Changing a nanobody against a Hymenobacter DUF6970 protein

The target is a DUF6970 domain-containing protein from Hymenobacter.

Target sequence: MKRILYFLLAGAASSLVSACDEVDIAKNTPTCIRTQTEEFARSAACTTDNRTIGASVKEYRFQGQTVYVLDQGSCISDGSAQVISENCQRLGFLGGFAGNTIINGESFDKAEYQRTIWQK

Starting nanobody, numbered sequentially rather than by an antibody scheme: EVQLVESGGGLVQPGGSLRLSCAASGFTISDYAMSWVRQAPGKGLEWIGRIDTGGTTLYNPSLQSLVTISRDNSKNTLYLQMNSLRAEDTATYYCAREFPGLSTLGYWGQGTTVTVSS

Structure prediction before any mutation:
């Protein structure tokens, strides 16, 4: 078992896996969220490096439901983050220069991080 | 209620120094990443730098030699020290806080204006 995995990682996968593989989108992600994440990943400018936090899609628990936040990353100072339901209904935007903190009548500070769906 | 109030702006001569303050209320400043951002007249926003929860700072490379971000947790206050100021550093300076787990700046102060002029 583990010897086979090491061969796959050491052999062909070390160069092929680097760009396209298992770090794309988290498992058990709703189909519409997967589609929106793929679209977002194509347009997102911020890439994680030693100066920048890259764009991401993250899962939160908020007001008794699962929501997803499309965060543009730190290279966009007045960027907003879109918040969508697990059925891809737009719930609102966070941030921007207007500084919005409220989604559906409640501060998003109350949201509980669950996991990262995708990170650039 | 989260509030950020910048102060310390004003008129300063070229080559001078200035320290800006950002008083935070409604949260503990060391629990969140904080940033300084500026906007020169007629220009877009320019990120200056960030201090994370562990106290690690990260700066815009073009400003790195001129600025220092620090905080005083006992006063719940963020600082921006600026040195060797130039006319191009004339701007409104804002502090801002991230949401937990996001890089998005959701909470902004009103800004404090710095004018560098002879």
């Amino acid at each position: 078992m583990k010897r086979i995995l090491y061969f796959l990682l050491a052999g062909a996968a070390s160069s092929l896996v680097s760009a396209c593989d298992e770090v794309d989108i988290a498992k058990n992600t709703p189909t519409c969220i997967r589609t929106q994440t793929e679209e977002f990943a194509r347009s997102a400018a911020c890439t994680t490096d030693n100066r920048t936090i890259g764009a991401s899609v993250k899962e939160y628990r908020f007001q008794g439901q699962t929501v997803y936040v499309l965060d543009q990353g730190s290279c966009i100072s007045d960027g907003s983050a879109q918040v969508i339901s697990e059925n891809c209904q737009r719930l609102g935007f966070l941030g921007g220069f207007a500084g919005n903190t409220i989604i559906n009548g409640e501060s998003f500070d109350k949201a509980e991080y669950q996991r990262t769906i995708w990170q650039k | 209620e989260v509030q950020l109030v910048e102060s310390g702006g004003g008129l300063v001569q070229p080559g001078g120094s200035l320290r800006l303050s950002c008083a935070a209320s409604g949260f503990t400043i060391s629990d969140y990443a904080m940033s300084w951002v500026r906007q020169a007249p007629g220009k877009g926003l320019e990120w200056i730098g960030r201090i994370d929860t562990g106290g690690t700072t990260l700066y815009n490379p073009s400003l790195q030699s001129l600025v220092t971000i620090s905080r005083d947790n006992s006063k719940n206050t963020l600082y921006l020290q600026m040195n060797s100021l130039r006319a191009e550093d004339t701007a409104t300076y804002y502090c801002a806080r991230e949401f937990p787990g996001l890089s998005t700046l959701g909470y902004w102060g009103q800004g404090t204006t710095v004018t560098v002029s002879s």

The structures described here and the effect of every change come from computer prediction, not from measurement.

Step 1 makes R50W in the binder's CDR2, where Arg50 rests against target Ile53. The change is predicted to impair binding severely, and no reliable complex emerges. A rigid indole may not fit where the flexible arginine chain lies. The starting design remains the incumbent, the best design so far and the basis for the next step.

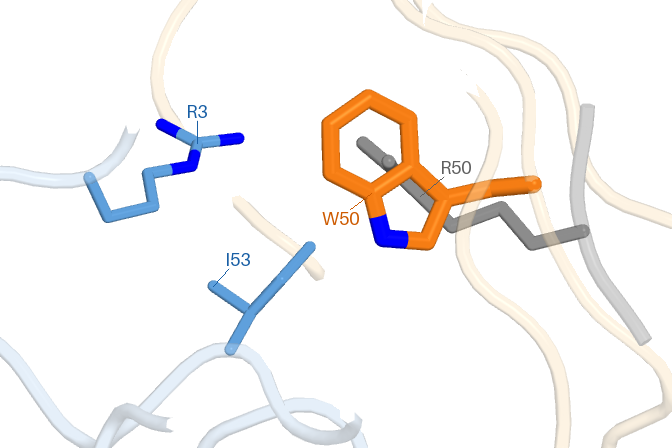
R50W near target Arg3 and Ile53, with the old side chain in gray, the new one in orange and target residues in blue. Only one of the repeated predictions is pictured each time, with dashes for its possible hydrogen bonds; the text follows the consensus of the predictions, so the two can differ.

Step 2, R97K, alters the CDR3 arginine that forms a salt bridge with target Asp109. Predicted binding is greatly reduced, and the binder's placement becomes uncertain. Lysine keeps the positive charge, so the site probably depends on arginine's longer reach or its broad, hydrogen-bonding guanidinium group.

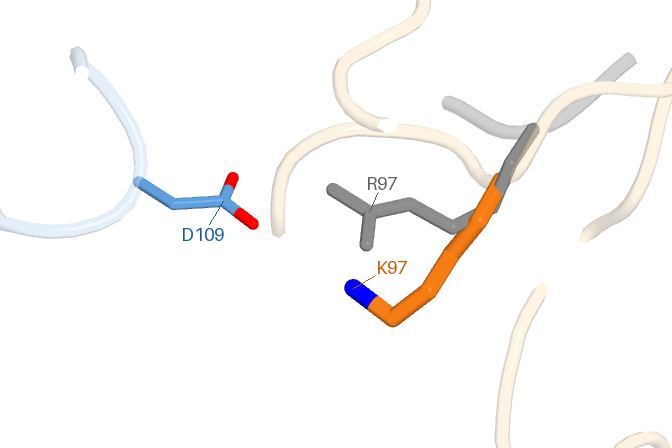
R97K beside target Asp109.

In step 3, L102Q replaces a CDR3 leucine that lies against target Tyr60, Val69 and Asp71. The variant is expected to be a much weaker binder. It has no dependable pose, but a polar amide is plausibly a poor partner for the tyrosine ring and the valine.

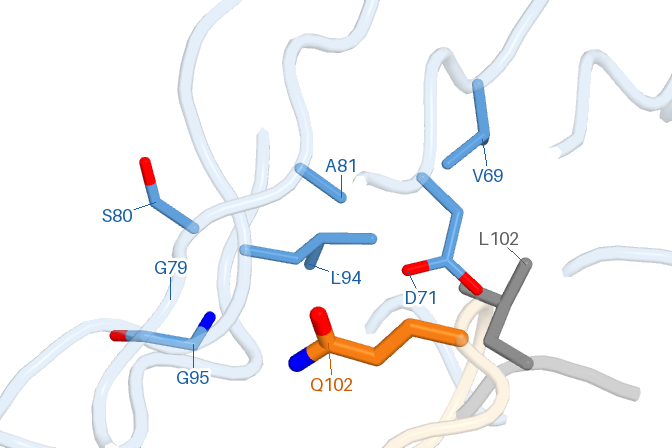
L102Q among target Val69, Asp71, Ala81 and Leu94.

Step 4 tries L102R at the same leucine, whose neighbors include the acidic target Asp71. This too is a far poorer predicted binder, with no trustworthy arrangement of the two chains. Any attraction to the aspartate apparently cannot pay for putting a long, charged side chain on a largely nonpolar patch.

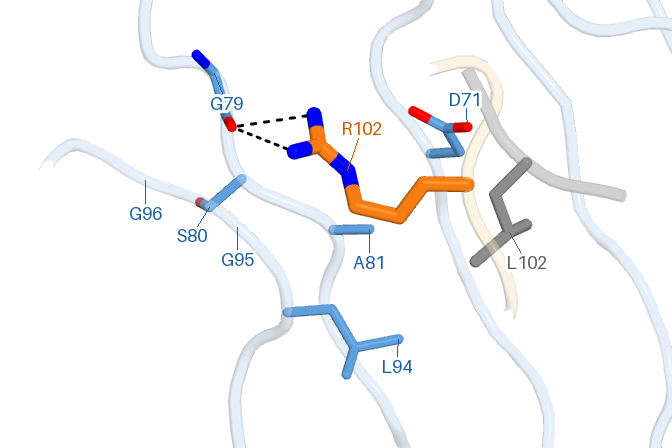
L102R with target Asp71, Ala81, Leu94 and Gly95.

Step 5 makes S103T in CDR3. Ser103 touches target Ile53, Gly73 and Ser74, and hydrogen-bonds to the backbone of the latter two and, through both side chain and backbone, to target Asp71. The change is predicted to improve binding. Thr103 keeps all these interactions, so the contacts do not explain the gain, though its branched side chain may hold the hydroxyl more steadily. This variant becomes the incumbent.

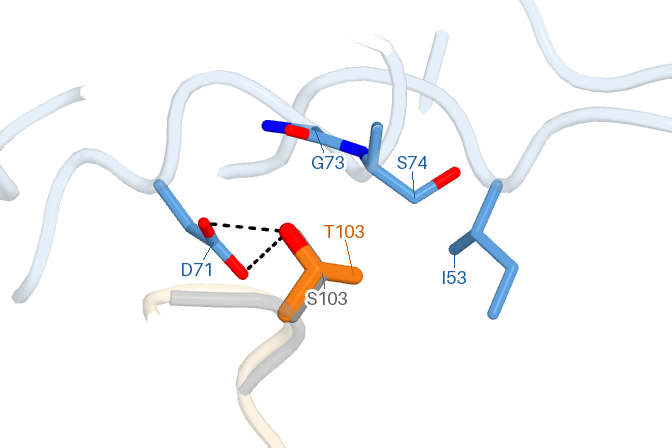
S103T amid target Ile53, Asp71, Gly73 and Ser74.

Step 6, G101N, gives a side chain to a CDR3 glycine whose backbone hydrogen-bonds to target Lys58. Predicted binding is essentially unchanged. Asn101 keeps that bond and also meets target Tyr113, a contact that seems to add little. The change is not carried forward.

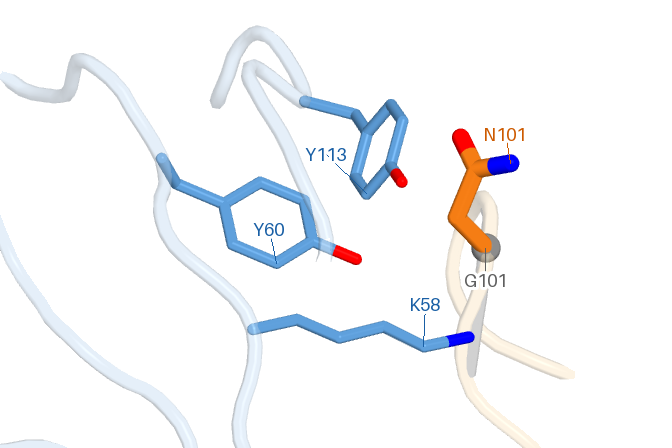
G101N near target Lys58, Tyr60 and Tyr113.

Step 7 makes P100R at the adjacent proline, which has a backbone hydrogen bond to target Tyr60. The result is a better predicted binder and the new incumbent. Arg100 shows the same bond and no new contact, leaving the cause open. A freer backbone or longer-range attraction to the acidic target Asp109 might contribute.

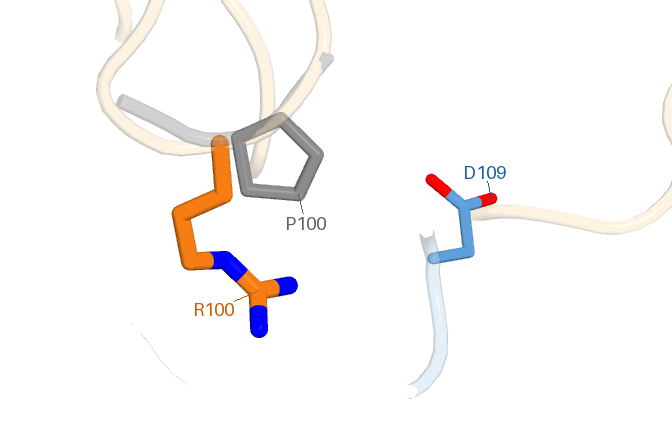
P100R with target Asp109.

Step 8 combines F99I+L102K+G106N in CDR3. Phe99 sits against target Leu94, Thr101 and Phe108, Leu102 covers the patch around target Val69, and Gly106 only grazes target Gly95, Gly99, Asn100 and Thr101. Predicted binding is sharply reduced, and no credible complex is found. Lys102 is a suspect, given steps 3 and 4, but the three effects cannot be separated.

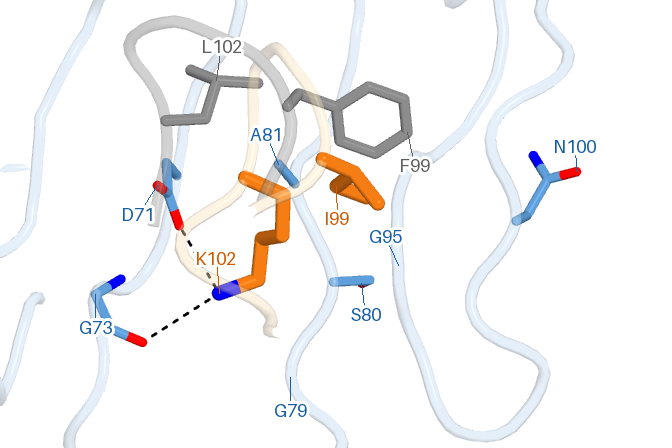
L102K and F99I with target Asp71, Ala81, Gly95 and Asn100.

In step 9, R50G removes the binder side chain that leans on target Ile53. This is predicted to impair binding greatly, and the pose is no longer well defined. Since both tryptophan and glycine fare badly, crowding alone is an unlikely explanation. Arginine may supply a particular mix of reach, charge and support for neighboring loops.

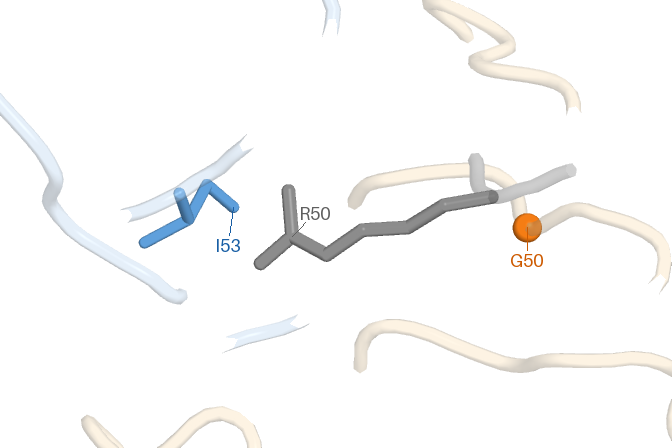
R50G beside target Ile53.

Step 10 makes T104Y in CDR3. In the incumbent, Thr104 hydrogen-bonds to target Asp71 through both backbone and side chain, and touches target Ala81 and Leu94. A much weaker binder is expected, and its contacts cannot be assigned reliably. Tyrosine also has a hydroxyl, but carries it on a ring that is probably too large for this site.

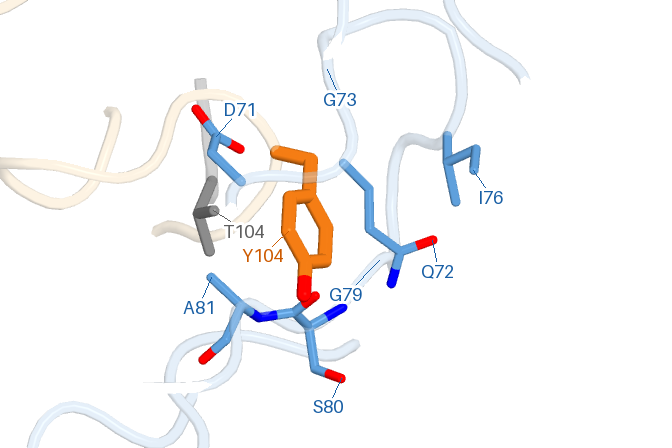
T104Y, laid onto the earlier design's pose, near target Asp71, Gly73, Gly79 and Ala81.

Step 11 joins F99T+L102F+Y107Q. Binder Phe99 and Leu102 occupy their largely nonpolar sites, while Tyr107, also in CDR3, contacts target Thr101 and hydrogen-bonds to target Asp109. The combination is a far poorer predicted binder, without a settled position on the target. The loss of two rings, the extra bulk at 102, or both could be responsible.

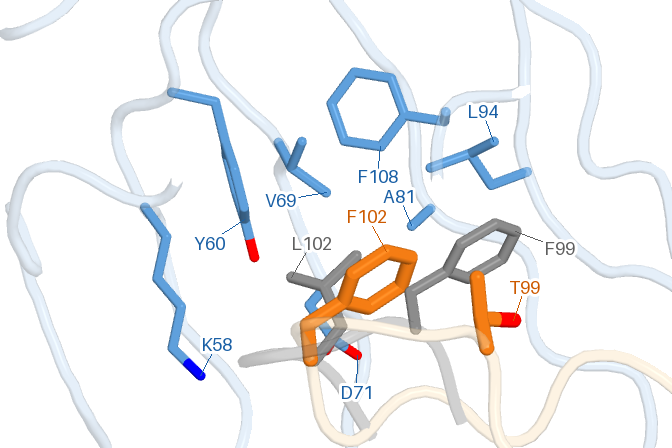
L102F and F99T among target Tyr60, Val69, Leu94 and Phe108.

Step 12, F99Q+R100V+G106T, replaces the ring next to target Phe108, the arginine whose backbone bonds to target Tyr60, and the glycine that skims the target loop around Asn100. Predicted binding is greatly reduced, and the modelled complex is unreliable. Lost nonpolar packing at 99 and crowding at 106 are plausible causes, though neither is isolated.

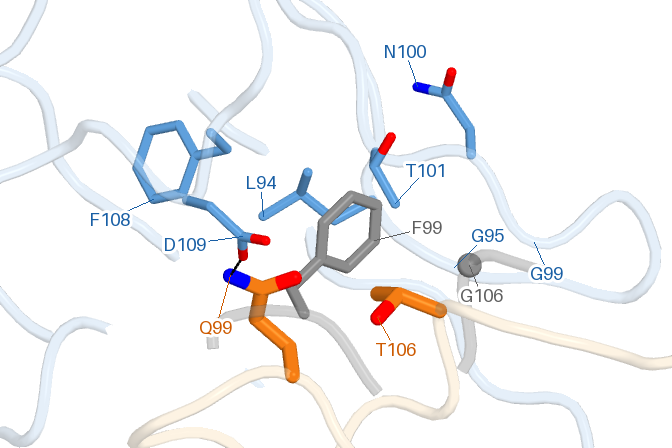
F99Q and G106T near target Leu94, Asn100, Thr101 and Phe108.

Step 13 makes T53R+L58K+G101N. In CDR2, Thr53 has no consistent target contact and Leu58 touches target Arg51, while Gly101 in CDR3 has its backbone bond to target Lys58. Predicted binding is improved, and all three changes enter the incumbent. The binder's new Lys58 lies along target Asn50 and Arg51, Asn101 keeps the bond and again reaches target Tyr113, and Arg53 finds no lasting partner. G101N alone made little difference earlier, which hints at the CDR2 changes, perhaps through added positive charge near target Asp49, but no single change can be credited.

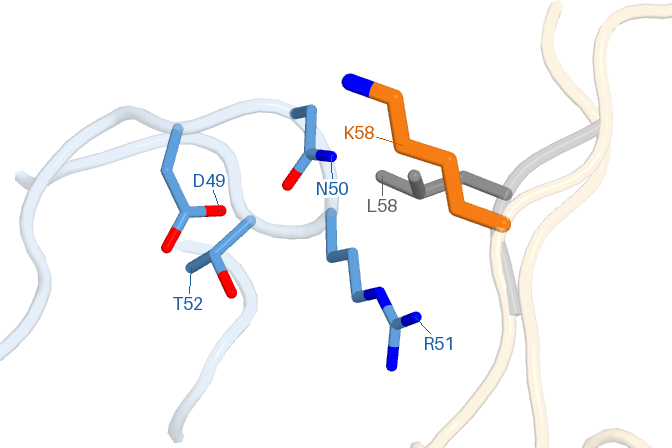
L58K alongside target Asp49, Asn50, Arg51 and Thr52.

Step 14 tries T56S+F99I+R100P. Thr56 in CDR2 makes no persistent contact, Phe99 meets target Leu94, Thr101 and Phe108, and Arg100 bonds through its backbone to target Tyr60. The variant is expected to be a weaker binder. Ile99 loses target Phe108, Pro100 keeps the bond and touches target Asp109, and Ser56 remains without a steady partner. Elsewhere, binder Trp47 gains a backbone hydrogen bond to target Ser77, and binder Lys58 loses target Asn50. The smaller side chain at 99 and the reversal of step 7 may both contribute.

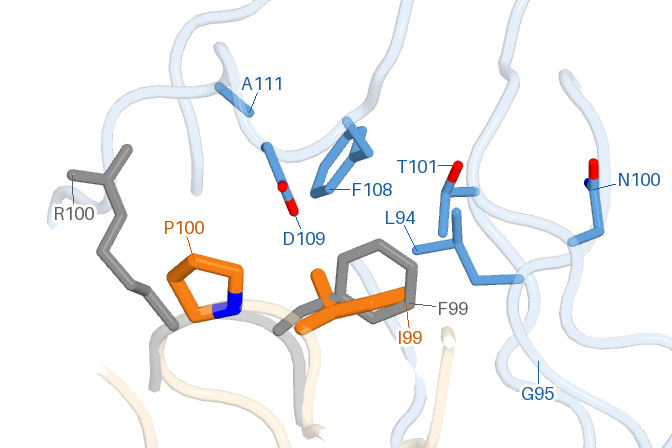
F99I and R100P with target Leu94, Thr101, Phe108 and Asp109.

Step 15 applies T104Y to the current incumbent, where Thr104 still bonds to target Asp71 beside Ala81 and Leu94. Once again the change is predicted to impair binding severely, leaving no convincing pose. The repetition suggests a local limit on size that the changes of step 13 do not relieve.

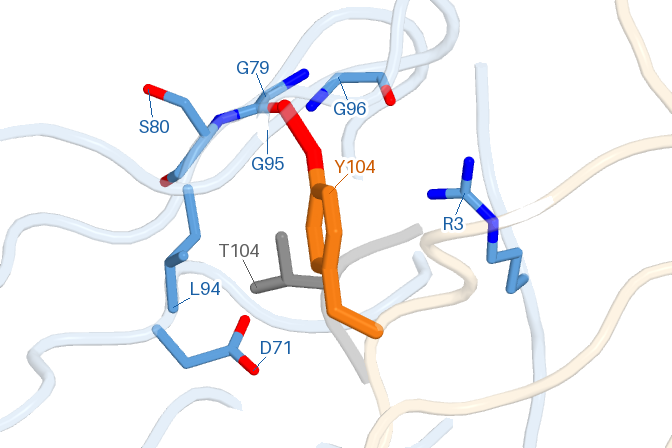
T104Y near target Asp71, Gly79, Ser80 and Leu94.

Step 16 makes F99V alone, replacing the ring that spans target Leu94, Thr101 and Phe108. Predicted binding is strongly reduced, and of those partners Val99 keeps only Phe108. Binder Lys58 trades target Asn50 for Ile53 and a hydrogen bond to the Asp49 backbone, and binder Trp47 gains a backbone bond to target Ser77. Binder Leu105 and Tyr107 lose their packing against target Ser77 and Asp109, respectively. Valine seems too short to fill the site, and the effect appears to spread across the interface.

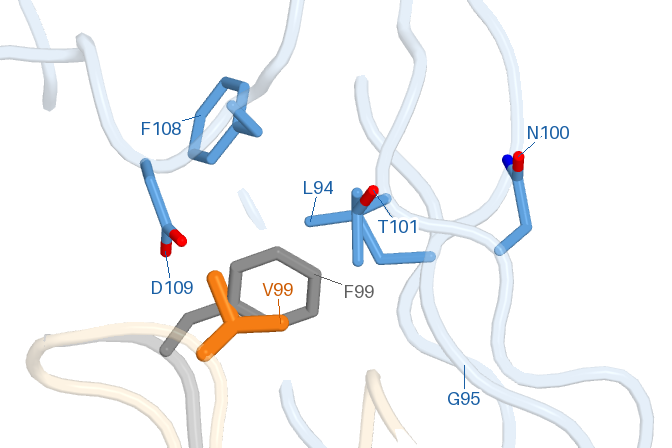
F99V among target Leu94, Thr101, Phe108 and Asp109.

Step 17, F99Y, keeps the ring that faces target Leu94 and Phe108 and adds a hydroxyl. The result is a far poorer predicted binder that cannot be placed with any assurance. Being aromatic is apparently not enough, as the site may have neither room nor a partner for a polar tip.

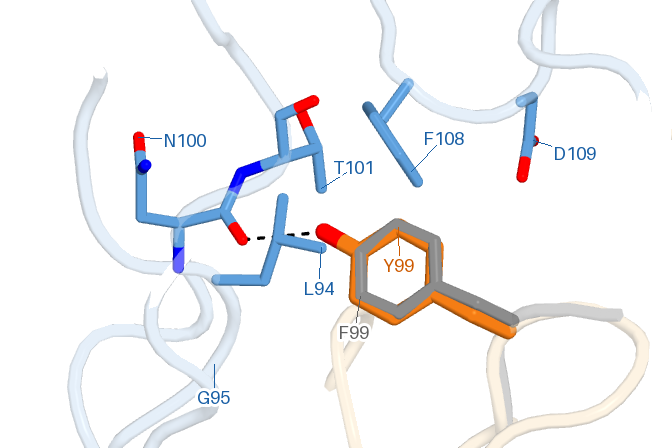
F99Y with target Leu94, Gly95, Thr101 and Phe108.

Step 18 combines F99L+T104H+Y107T, altering the binder's ring against target Phe108 and its side-chain hydrogen bonds to target Asp71 and Asp109. This variant is expected to be a much weaker binder, and it yields no dependable structure of the complex. Earlier steps suggest that positions 99 and 104 are both sensitive, but each change's share is unknown.

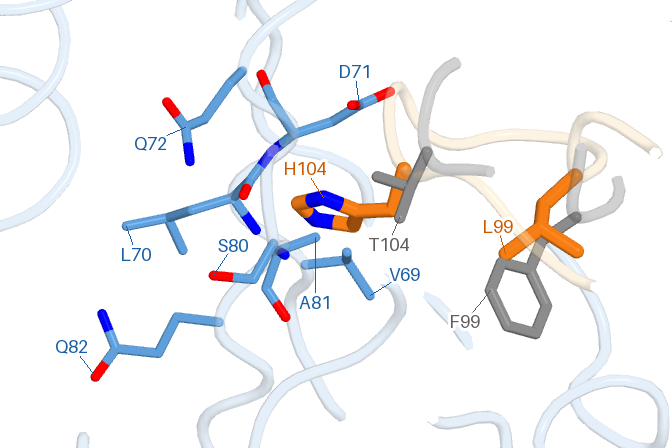
T104H and F99L, laid onto the earlier design's pose, near target Val69, Asp71 and Ala81.

The best design overall is the incumbent from step 13. It carries T53R+L58K+P100R+G101N+S103T, has a confidently modelled interface, and is a far better predicted binder than the starting nanobody.

Final sequence: EVQLVESGGGLVQPGGSLRLSCAASGFTISDYAMSWVRQAPGKGLEWIGRIDRGGTTKYNPSLQSLVTISRDNSKNTLYLQMNSLRAEDTATYYCAREFRNLTTLGYWGQGTTVTVSS

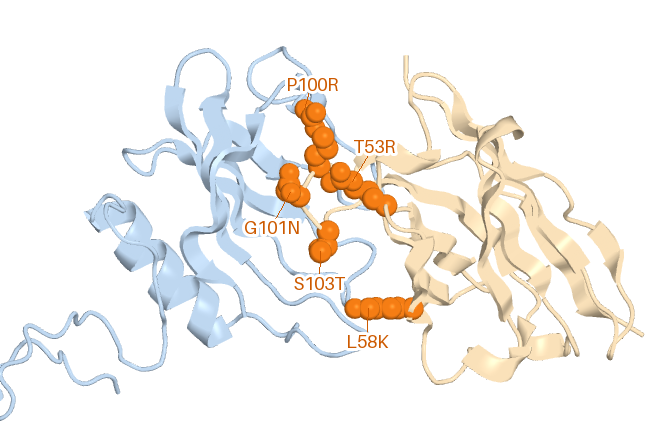
The whole final complex, with the target in pale blue, the binder in pale orange and the side chains that differ from the start as orange spheres.

The predictions favor a binder whose CDR3 carries the interface with closely fitted side chains. They call for phenylalanine at 99 against target Leu94, Thr101 and Phe108, leucine at 102 against target Tyr60 and Val69, and small hydroxyl-bearing residues, preferably threonines, at 103 and 104 around target Asp71. Arginine is favored at 50, against target Ile53, and at 97, where it joins binder Tyr107 in engaging target Asp109. Framework residues Leu45, Tyr94 and Trp108 surround target Phe97, although no step tests them.

Binder positions 100 and 101 hydrogen-bond through the backbone and allow more freedom, with arginine preferred to proline at 100 and either glycine or asparagine accepted at 101. Basic residues at 53 and 58 are favored as part of a combination. The changes to avoid, on these predictions, are polar or charged side chains at 102, a large ring at 104, a smaller or more polar residue at 99, and replacement of Arg50 or Arg97, even by lysine in the latter case.